The starting design is an antibody Fv that sits against a largely helical patch of the bacterial quinol monooxygenase YgiN. All structures and binding outcomes here are computed predictions about the interface, and none has been checked by experiment.

Target: MITHRSRCGLVGMIVEYIRYRVPAERQAEFVPAYARAARALDAAPECEGYELSRCVEDPAAYVLRIRWTSAEGHLRGFRTGPHFPAFFREIRPYVNDIEEMRHYTPTEVTATP

Starting design: VH: QVQLQESGPGLVKPSETLSLTCTVSGFLVSKYSHHWVRQAPGKGLEWLGVIALYDLYDYNTPFTSRLTISVDTSKNQFSLKLSSVTAADTAVYYCARSEDWAFSHWGQGTLVTVSS VL: EIVLTQSPDFQSVTPKEKVTITCRASQSVSTKLHWYQQKPDQSPKLLIKHASTLHSGIPSRFSGSGSGTDFTLTINSLEAEDAATYYCQQEQKSQPTFGQGTKLEIK

Predicted complex (target, then binder):
Amino acid sequence: MITHRSRCGLVGMIVEYIRYRVPAERQAEFVPAYARAARALDAAPECEGYELSRCVEDPAAYVLRIRWTSAEGHLRGFRTGPHFPAFFREIRPYVNDIEEMRHYTPTEVTATP
Amino acid sequence: QVQLQESGPGLVKPSETLSLTCTVSGFLVSKYSHHWVRQAPGKGLEWLGVIALYDLYDYNTPFTSRLTISVDTSKNQFSLKLSSVTAADTAVYYCARSEDWAFSHWGQGTLVTVSS
Amino acid sequence: EIVLTQSPDFQSVTPKEKVTITCRASQSVSTKLHWYQQKPDQSPKLLIKHASTLHSGIPSRFSGSGSGTDFTLTINSLEAEDAATYYCQQEQKSQPTFGQGTKLEIK
């Protein structure tokens, strides 16, 4: 039967989406730079995983999806922790290409094939 | 048009916290990367740190335990707090905006003296 | 940390002369090297970005060259108003660092 969601949604896992529009002259190095930045995410215990995707309809558009253990884990753990500067230094050339950075609480509407 | 202006106390006692504010005009503080750079009297320039879009930040390694840079979008300002100051922190403090990670716009600077 | 070493530390110059200031990086910074002018009691002013691109509003007598570890700022026909301290700055990989400065004074 359907299981209950977490009774304390305030500390549950969150998903962060960071959307970029990368000018053509910077696209070649964007994915390699993020591969290096991802080492900081790999080292961060509060990061559950990540995926960088390129938009099919618009090749300049990219989205990074990051799963965090909680909003607290991201905002206080990662953002104030020792790995955040290493992450930022690799993405620094692309900071002005960010169009959106938002955090979402997963709903019960999910499936894995 | 584009302007940055430092403000804050010119005298700070040893071991206390140095606090400065940079008020920006002609642009939204949230749209650019902002830096603090300092210059001890008769000395060269020293980069302290940056706060970028979405509160992304980096601090110069010797300052990581003492430095905080933050943004107040409602006042169009960003700020510096440097804790546990000594005489070595006496300097002119500049706020600056970067474009392509070059410092294209600077405040006029404010002298902060650390003295008993 | 990338150390930038400028030469000379100080130079007395005569108007109309060609003046050359060098900046050497302790490791390659590609073309991520910028130049600033600072007059007494003033804030720094961006002159050259990315080794050779003249910043908007800067006189054409200023030029920059170099890549990798060796960079040069040139003032082709010095004017009296060019008496100032000049700094190079890198932003390649690590945190930005500045050279120690080169002071130009009029003879």
């Amino acid at each position: 039967m359907i299981t209950h969601r977490s009774r304390c949604g305030l500390v549950g896992m969150i998903v962060e989406y960071i959307r970029y529009r990368v000018p053509a002259e910077r696209q070649a190095e964007f994915v390699p730079a993020y591969a290096r930045a991802a080492r900081a995410l790999d080292a961060a215990p509060e990061c559950e995983g990540y995926e960088l995707s390129r938009c099919v309809e618009d090749p300049a558009a990219y989205v990074l999806r990051i799963r965090w253990t909680s909003a607290e884990g991201h905002l206080r753990g990662f953002r104030t922790g020792p790995h955040f500067p290493a992450f930022f230094r690799e993405i620094r050339p692309y900071v002005n290409d960010i169009e959106e950075m938002r955090h979402y609480t997963p709903t019960e509407v999910t499936a894995t094939p | 048009q584009v302007q940055l202006q430092e403000s804050g106390p010119g005298l700070v006692k040893p071991s206390e916290t140095l606090s400065l504010t940079c008020t920006v005009s002609g642009f939204l503080v949230s749209k650019y990367s902002h830096h603090w750079v300092r210059q001890a009297p008769g000395k060269g320039l020293e980069w302290l740190g940056v706060i970028a879009l979405y509160d992304l930040y980096d601090y110069n390694t010797p300052f990581t335990s003492r430095l905080t840079i933050s943004v107040d979008t409602s006042k169009n300002q960003f700020s510096l707090k440097l804790s546990s100051v000594t005489a070595a922190d006496t300097a002119v403090y500049y706020c600056a905006r970067s474009e392509d990670w070059a410092f294209s716009h600077w405040g006029q600077g404010t002298l902060v003296t650390v003295s008993s | 940390e990338i150390v930038l070493t400028q030469s000379p530390d100080f130079q007395s110059v005569t108007p109309k002369e060609k003046v050359t200031i060098t900046c050497r990086a302790s490791q390659s910074v590609s073309t991520k090297l910028h130049w600033y002018q600072q007059k007494p009691d003033q804030s720094p002013k961006l002159l050259i970005k990315h080794a050779s691109t003249l910043h908007s509003g800067i006189p054409s007598r200023f030029s920059g060259s170099g890549s990798g570890t060796d960079f040069t700022l040139t003032i082709n026909s010095l004017e009296a108003e060019d008496a100032a301290t000049y700094y190079c700055q890198q932003e390649q990989k690590s945190q930005p660092t500045f050279g120690q400065g080169t002071k130009l004074e009029i003879k």

Numbering is sequential along each chain, and residues without a VH or VL label belong to the target. CDR-H2 supplies most of the interface: VH Val50, Ala52, Leu53 and Leu56 cover a hydrophobic surface formed by Phe84, Phe88, Val95 and Met101. Around it, VH Tyr54, Asp55 and Tyr57 hydrogen bond with Arg79, and VH Asp58 forms a salt bridge with Arg89. VH Trp101 in CDR-H3 and VL Glu91 in CDR-L3 both meet Arg92. Each mutant is compared with its parent, the best design up to that point.

What does VL S94T do in CDR-L3?

Result: Predicted binding is about the same, and the parent stays. The serine only grazes Arg92, whereas threonine makes a backbone hydrogen bond with it. An extra hydrogen bond in a model need not mean a better interface.

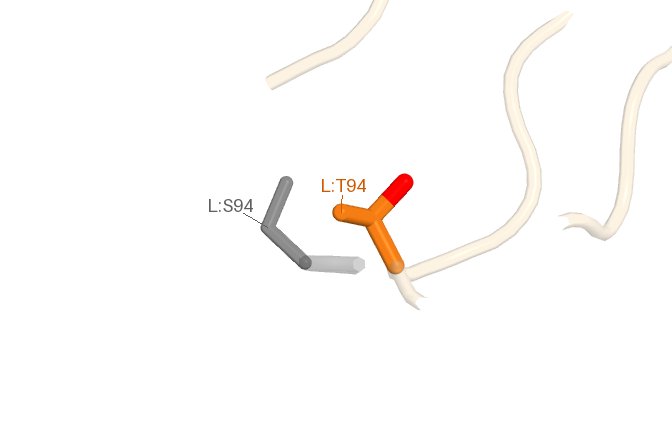
The VL S94T site has no target residue near enough to draw; in close-ups the old side chain is gray, the new one orange and target residues blue. Throughout, dashed lines are the polar contacts of just the one model drawn; the text follows the consensus of the predictions, so the two can differ.

Does removing a hydroxyl from CDR-H2 with VH Y54F matter?

Result: The calculation has no preference, so tyrosine remains. Phenylalanine keeps the backbone hydrogen bond with Arg79 and lies against the same Ile98, Glu100 and Met101, while VL Ser94 picks up contact with Arg89. The hydroxyl appears dispensable when the ring is preserved.

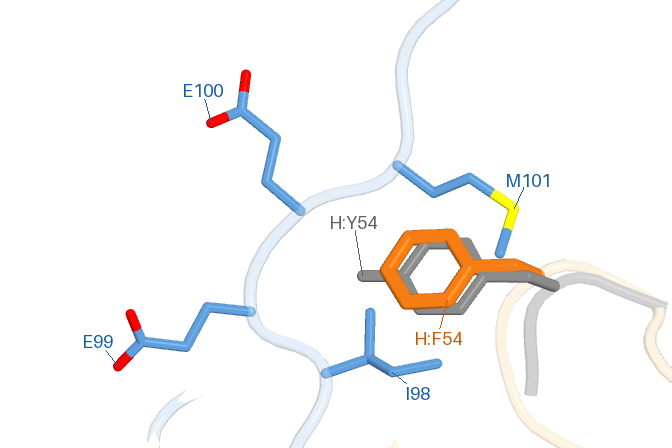
VH Y54F beside target Ile98, Glu99, Glu100 and Met101.

How does VH L53N + W101D, spanning CDR-H2 and CDR-H3, fare?

Result: This mutant is predicted to bind more weakly and is set aside. VH Leu53 rests on Val95, which the asparagine hardly reaches. VH Trp101 lies against Arg92 and hydrogen bonds to its backbone, but the aspartate holds no lasting contact. VL Glu91 also loses its bond with Arg92, although VH Ala52 gains contact with Val95. Both swaps trade hydrophobic surface for a polar group, and their separate costs cannot be read from this pair.

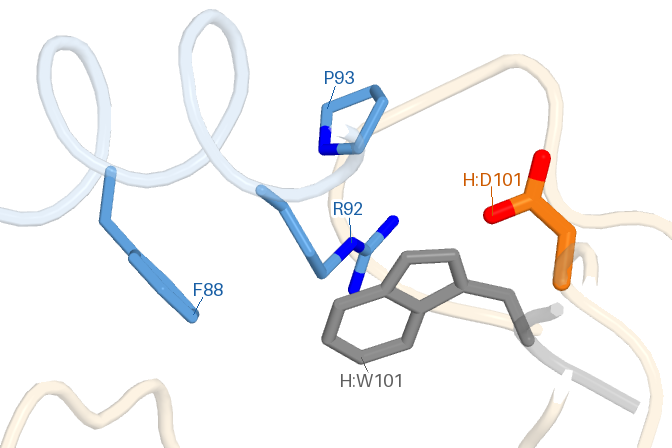
VH W101D with target Phe88, Arg92 and Pro93.

What happens when VH L53Y puts an aromatic ring in CDR-H2?

Result: The calculation disfavors it, and leucine stays. Tyrosine retains the contact with Val95 and extends to Asn96, so the contacts alone do not explain the loss. A rigid ring may fit this spot less comfortably than a branched aliphatic side chain.

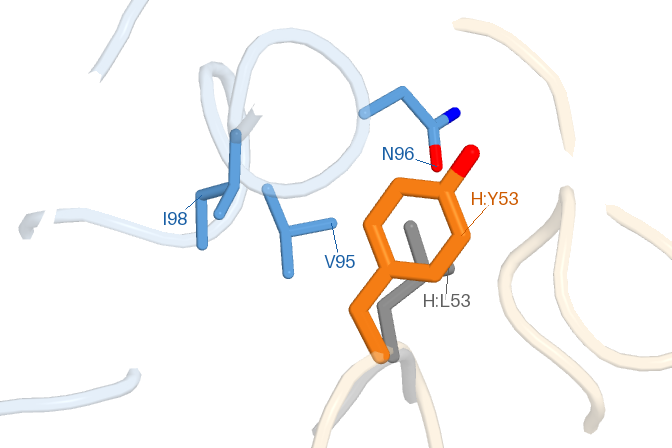
VH L53Y near target Val95, Asn96 and Ile98.

What comes of shortening a CDR-L3 side chain with VL Q92T?

Result: Predicted binding is essentially unchanged, and the swap is not kept. Threonine makes a backbone hydrogen bond with Arg92, which glutamine only brushes, while VH Tyr54 loses contact with Glu100. The two changes may offset each other, or both may be minor.

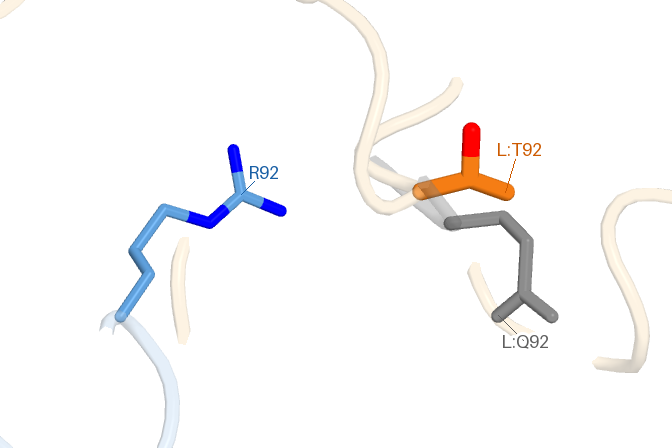
VL Q92T next to target Arg92.

And VL Q92N at the same position?

Result: The calculation rates it level with the parent, which is retained. Asparagine is glutamine shortened by one methylene, and both amides stay at the fringe of Arg92. Side-chain length seems to matter little here.

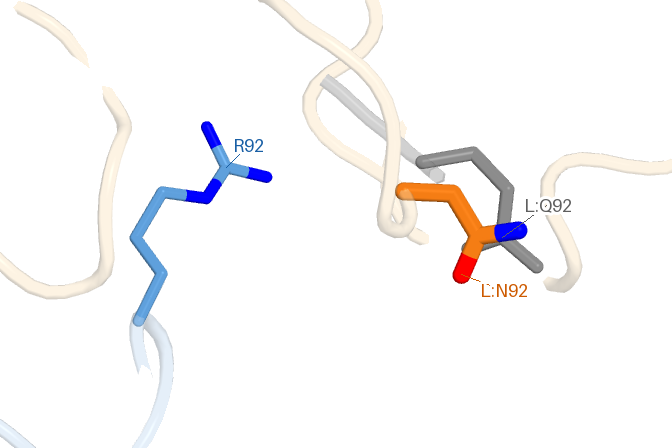
VL Q92N with target Arg92.

What if VL K93W trades a charge in CDR-L3 for a large ring?

Result: It is neither favored nor disfavored, so lysine stays. Both side chains make only glancing contact with Arg92, and a new contact between VL Ser94 and Arg89 brings no evident benefit. A large ring probably offers little where it has no target surface to cover.

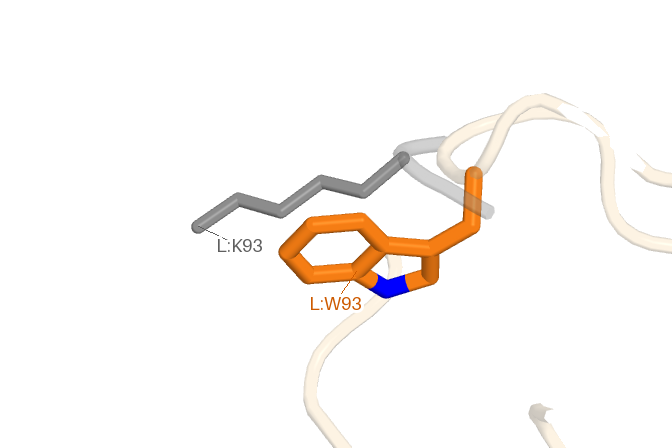
VL K93W, with no target residue close enough to be drawn.

How does CDR-L3 respond to VL P96V?

Result: Weaker binding is predicted, and the parent keeps its proline. Proline and valine each just skim Arg92, so the contacts give no explanation. One possibility is that valine gives up proline's restraint on the loop without reaching far enough to add useful packing.

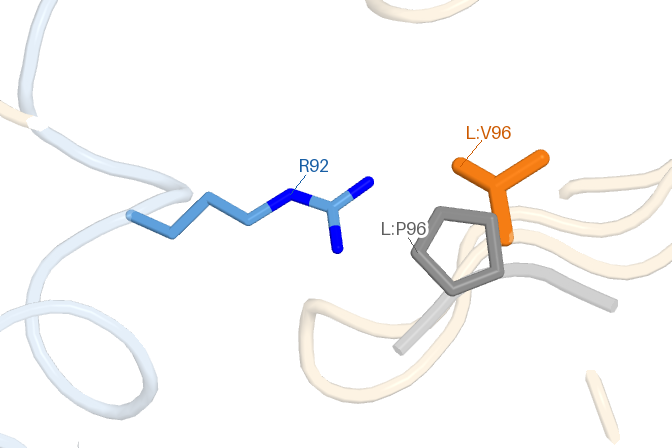
VL P96V beside target Arg92.

What is the effect of VL E91Y, an acid-to-aromatic swap in CDR-L3?

Result: It is strongly disfavored by the calculation and is dropped. In the parent, VL Glu91 makes a backbone hydrogen bond with Arg92 and places a negative charge near that arginine. The mutant cannot be placed reliably on the target, so its contacts are unknown. Lost charge complementarity and crowding by the ring are both plausible causes.

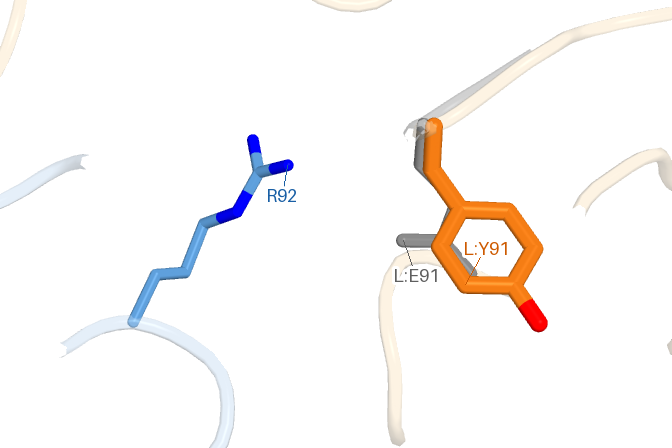
VL E91Y laid onto the parent's pose, with target Arg92.

What does VH S33N do in CDR-H1?

Result: The mutant is predicted to bind more tightly and becomes the parent. Serine scarcely reaches Val95, whereas the longer asparagine hydrogen bonds with Asn96. Amides can both donate and accept hydrogen bonds, which likely makes them good partners here. VH Trp101 also gains packing against Val95, and VL Ser94 against Arg89, so some of the benefit may come from the wider interface settling.

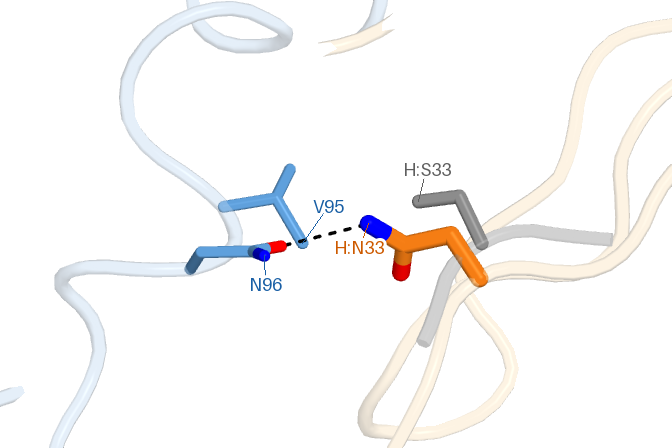
VH S33N with target Val95 and Asn96.

What follows from the adjacent CDR-H2 swaps VH D55K + L56F?

Result: The calculation favors the pair, and both are carried forward with VH S33N. Phenylalanine keeps the leucine's contacts with Phe84, Phe88, Val95 and Met101 and adds Phe87 and Ile91. Lysine gives up the aspartate's backbone hydrogen bond with Arg79 and only brushes Arg79 and Phe84. Elsewhere, VH Tyr57 and VH Asp58 come to rest on Pro85, while VL Gln95 slips off Arg89. Fuller filling of an aromatic-rich hollow is an appealing explanation, but neither swap is tested alone, so the credit belongs to the pair.

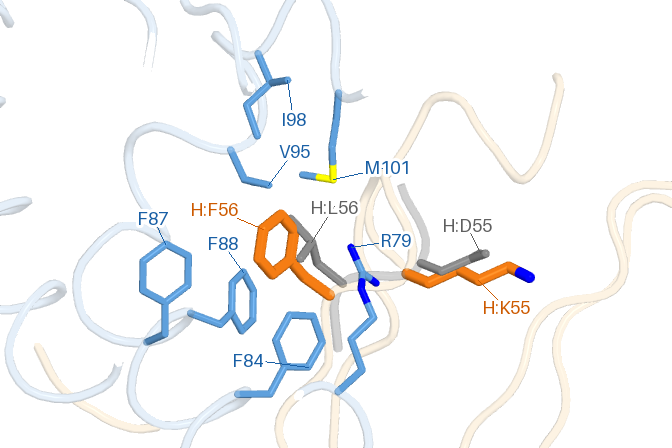
VH D55K + L56F among target Arg79, Phe84, Phe87, Phe88, Val95, Ile98 and Met101.

How does the same loop take VH Y54I + D58W?

Result: Predicted binding is far weaker, and neither swap is kept. In the parent, VH Tyr54 lies against Ile98 and Met101 and makes a backbone hydrogen bond with Arg79. VH Asp58 contacts Pro85 and Phe88 and forms the salt bridge with Arg89. No trustworthy arrangement emerges for the mutant. Tryptophan cannot supply the negative charge, and isoleucine lacks the flat ring, so either or both could be responsible.

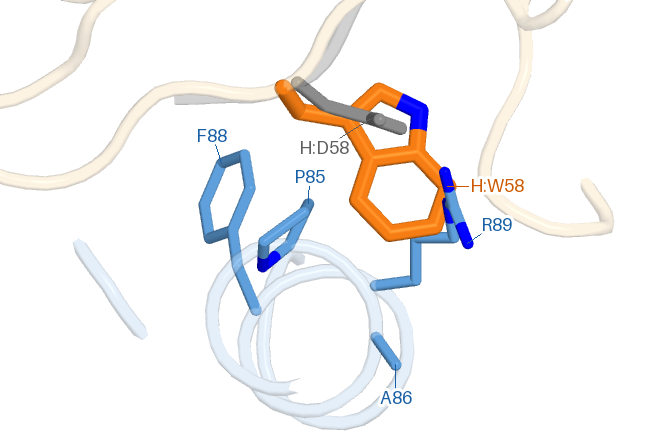
VH D58W laid onto the parent's pose, with target Pro85, Ala86, Phe88 and Arg89.

What about a swap in each chain, VH Y54D + VL Q92Y?

Result: The calculation strongly disfavors this mutant, and the parent stands. Aspartate loses the hold that VH Tyr54 has on Arg79, Ile98 and Met101. Nearby, VH Phe56 loses Phe87 and Ile91, and VH Tyr57 loses its bond to the Arg79 backbone. VL Lys93 also ends up near the like-charged Arg36. New contacts of VH Lys55 with Met101 and VL Gln95 with Arg89 do not compensate. Since VL position 92 remains marginal to Arg92, the missing VH ring is the likelier cause, though it is not isolated.

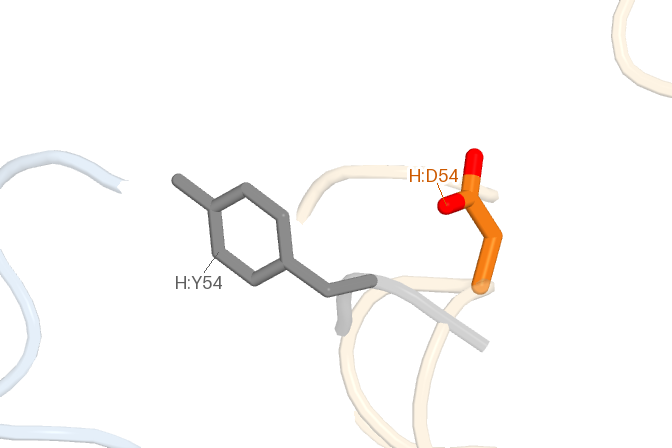
VH Y54D with the parent laid onto the mutant's pose and no target residue near enough to draw.

How does a ring without a hydroxyl fare in VH L53F?

Result: This mutant is predicted to bind more weakly, so leucine is retained. Both side chains contact Val95 and Asn96, and VH Lys55 even gains a backbone hydrogen bond with Arg79, which leaves the loss unexplained by contacts. With tyrosine also disfavored here, ring size or shape is a more probable problem than the hydroxyl.

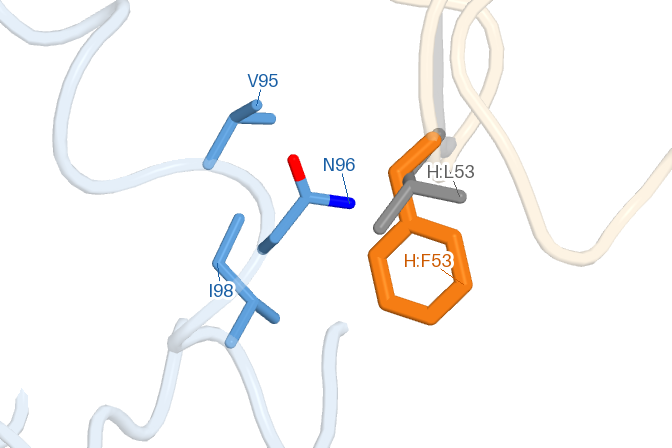
VH L53F against target Val95, Asn96 and Ile98.

What does VH F56M + VL Q95P change?

Result: The prediction is about even, and the parent is unchanged. Methionine holds Phe84, Phe88 and Ile91 but not Phe87, Val95 or Met101, and VH Val50 loses Phe88. In CDR-L3, proline gives up the glutamine's faint contact with Arg89. The thinner set of contacts does not account for the tie. A flexible hydrophobic side chain may serve adequately at VH position 56, or the proline may offset a loss.

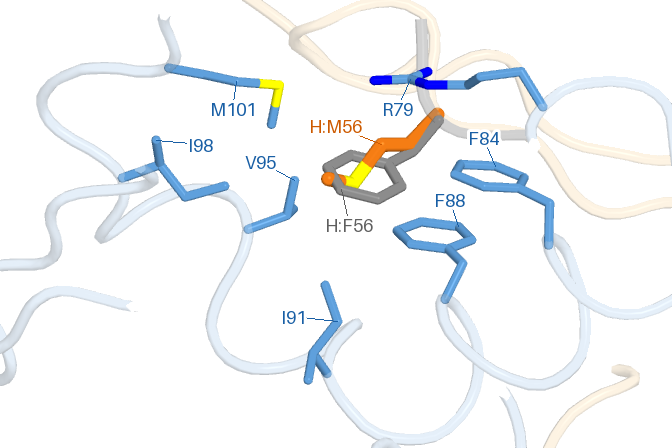
VH F56M among target Arg79, Phe84, Phe88, Ile91, Val95, Ile98 and Met101.

What does VH W101D do on its own?

Result: Much weaker binding is predicted, and tryptophan stays. In this parent, VH Trp101 spans Phe88, Arg92 and Val95 and hydrogen bonds to the Arg92 backbone. Aspartate keeps none of this, and the bonds from VH Asn33 to Asn96 and from VL Glu91 to Arg92 disappear too. An acid might seem a natural partner for arginine, but this position appears to need a broad ring that also steadies its neighbors.

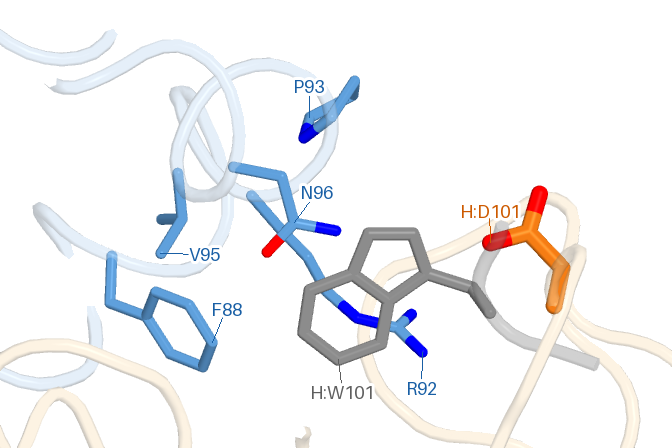
VH W101D with target Phe88, Arg92, Pro93, Val95 and Asn96.

What happens with an aromatic side chain in CDR-L3, as in VL P96F?

Result: The swap is favored by the calculation and is kept. Proline has no stable target contact in this parent, while phenylalanine lies against Arg92. Aromatic faces pair well with arginine's flat, positively charged guanidinium group. That added reach may repay the loss of proline in a way the shorter valine does not, although the two are tested in different parents.

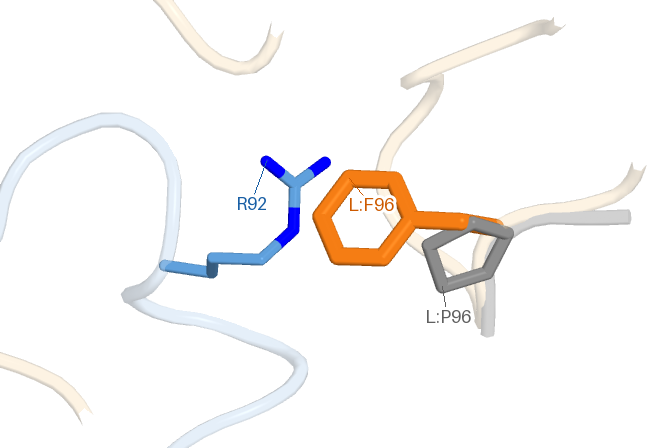
VL P96F beside target Arg92.

The best design of the series carries VH S33N + D55K + L56F and VL P96F. It is predicted to bind far more tightly than the starting design, and its interface is modelled with confidence.

Final design: VH: QVQLQESGPGLVKPSETLSLTCTVSGFLVSKYNHHWVRQAPGKGLEWLGVIALYKFYDYNTPFTSRLTISVDTSKNQFSLKLSSVTAADTAVYYCARSEDWAFSHWGQGTLVTVSS VL: EIVLTQSPDFQSVTPKEKVTITCRASQSVSTKLHWYQQKPDQSPKLLIKHASTLHSGIPSRFSGSGSGTDFTLTINSLEAEDAATYYCQQEQKSQFTFGQGTKLEIK

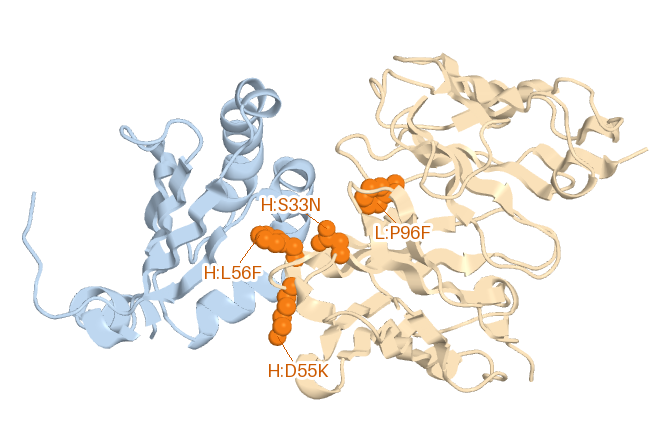
The whole final complex, with the target pale blue, the binder pale orange and the side chains that differ from the start as orange spheres.

For this face of YgiN, the predictions favor a hydrophobic center with matched polar groups around it. VH position 56 suits a large nonpolar side chain among Phe84, Phe87, Phe88 and Ile91. The best design has phenylalanine there, introduced together with VH Lys55. VH Val50 and VH Ala52 cover Phe88 alongside it, and VH position 53 does better with leucine than with either ring tried. VH position 54 accepts tyrosine or phenylalanine against Ile98 and Met101.

Arg92 is the other focus, and the calculation favors surrounding it with the rings of VH Trp101 and VL Phe96 and the acid of VL Glu91, which forms a salt bridge with it in the final model. At the rim, VH Asn33 pairs with Asn96, VH Asp58 with Arg89, and VH Tyr57 with the backbone of Arg79.

The predictions argue against an acid at VH position 101, tyrosine at VL position 91 and valine at VL position 96. They also disfavor the paired swaps that remove the ring at VH position 54, one of which removes VH Asp58 as well. Single swaps at VL positions 92 to 94 leave predicted binding about where it is, even when they add a hydrogen bond.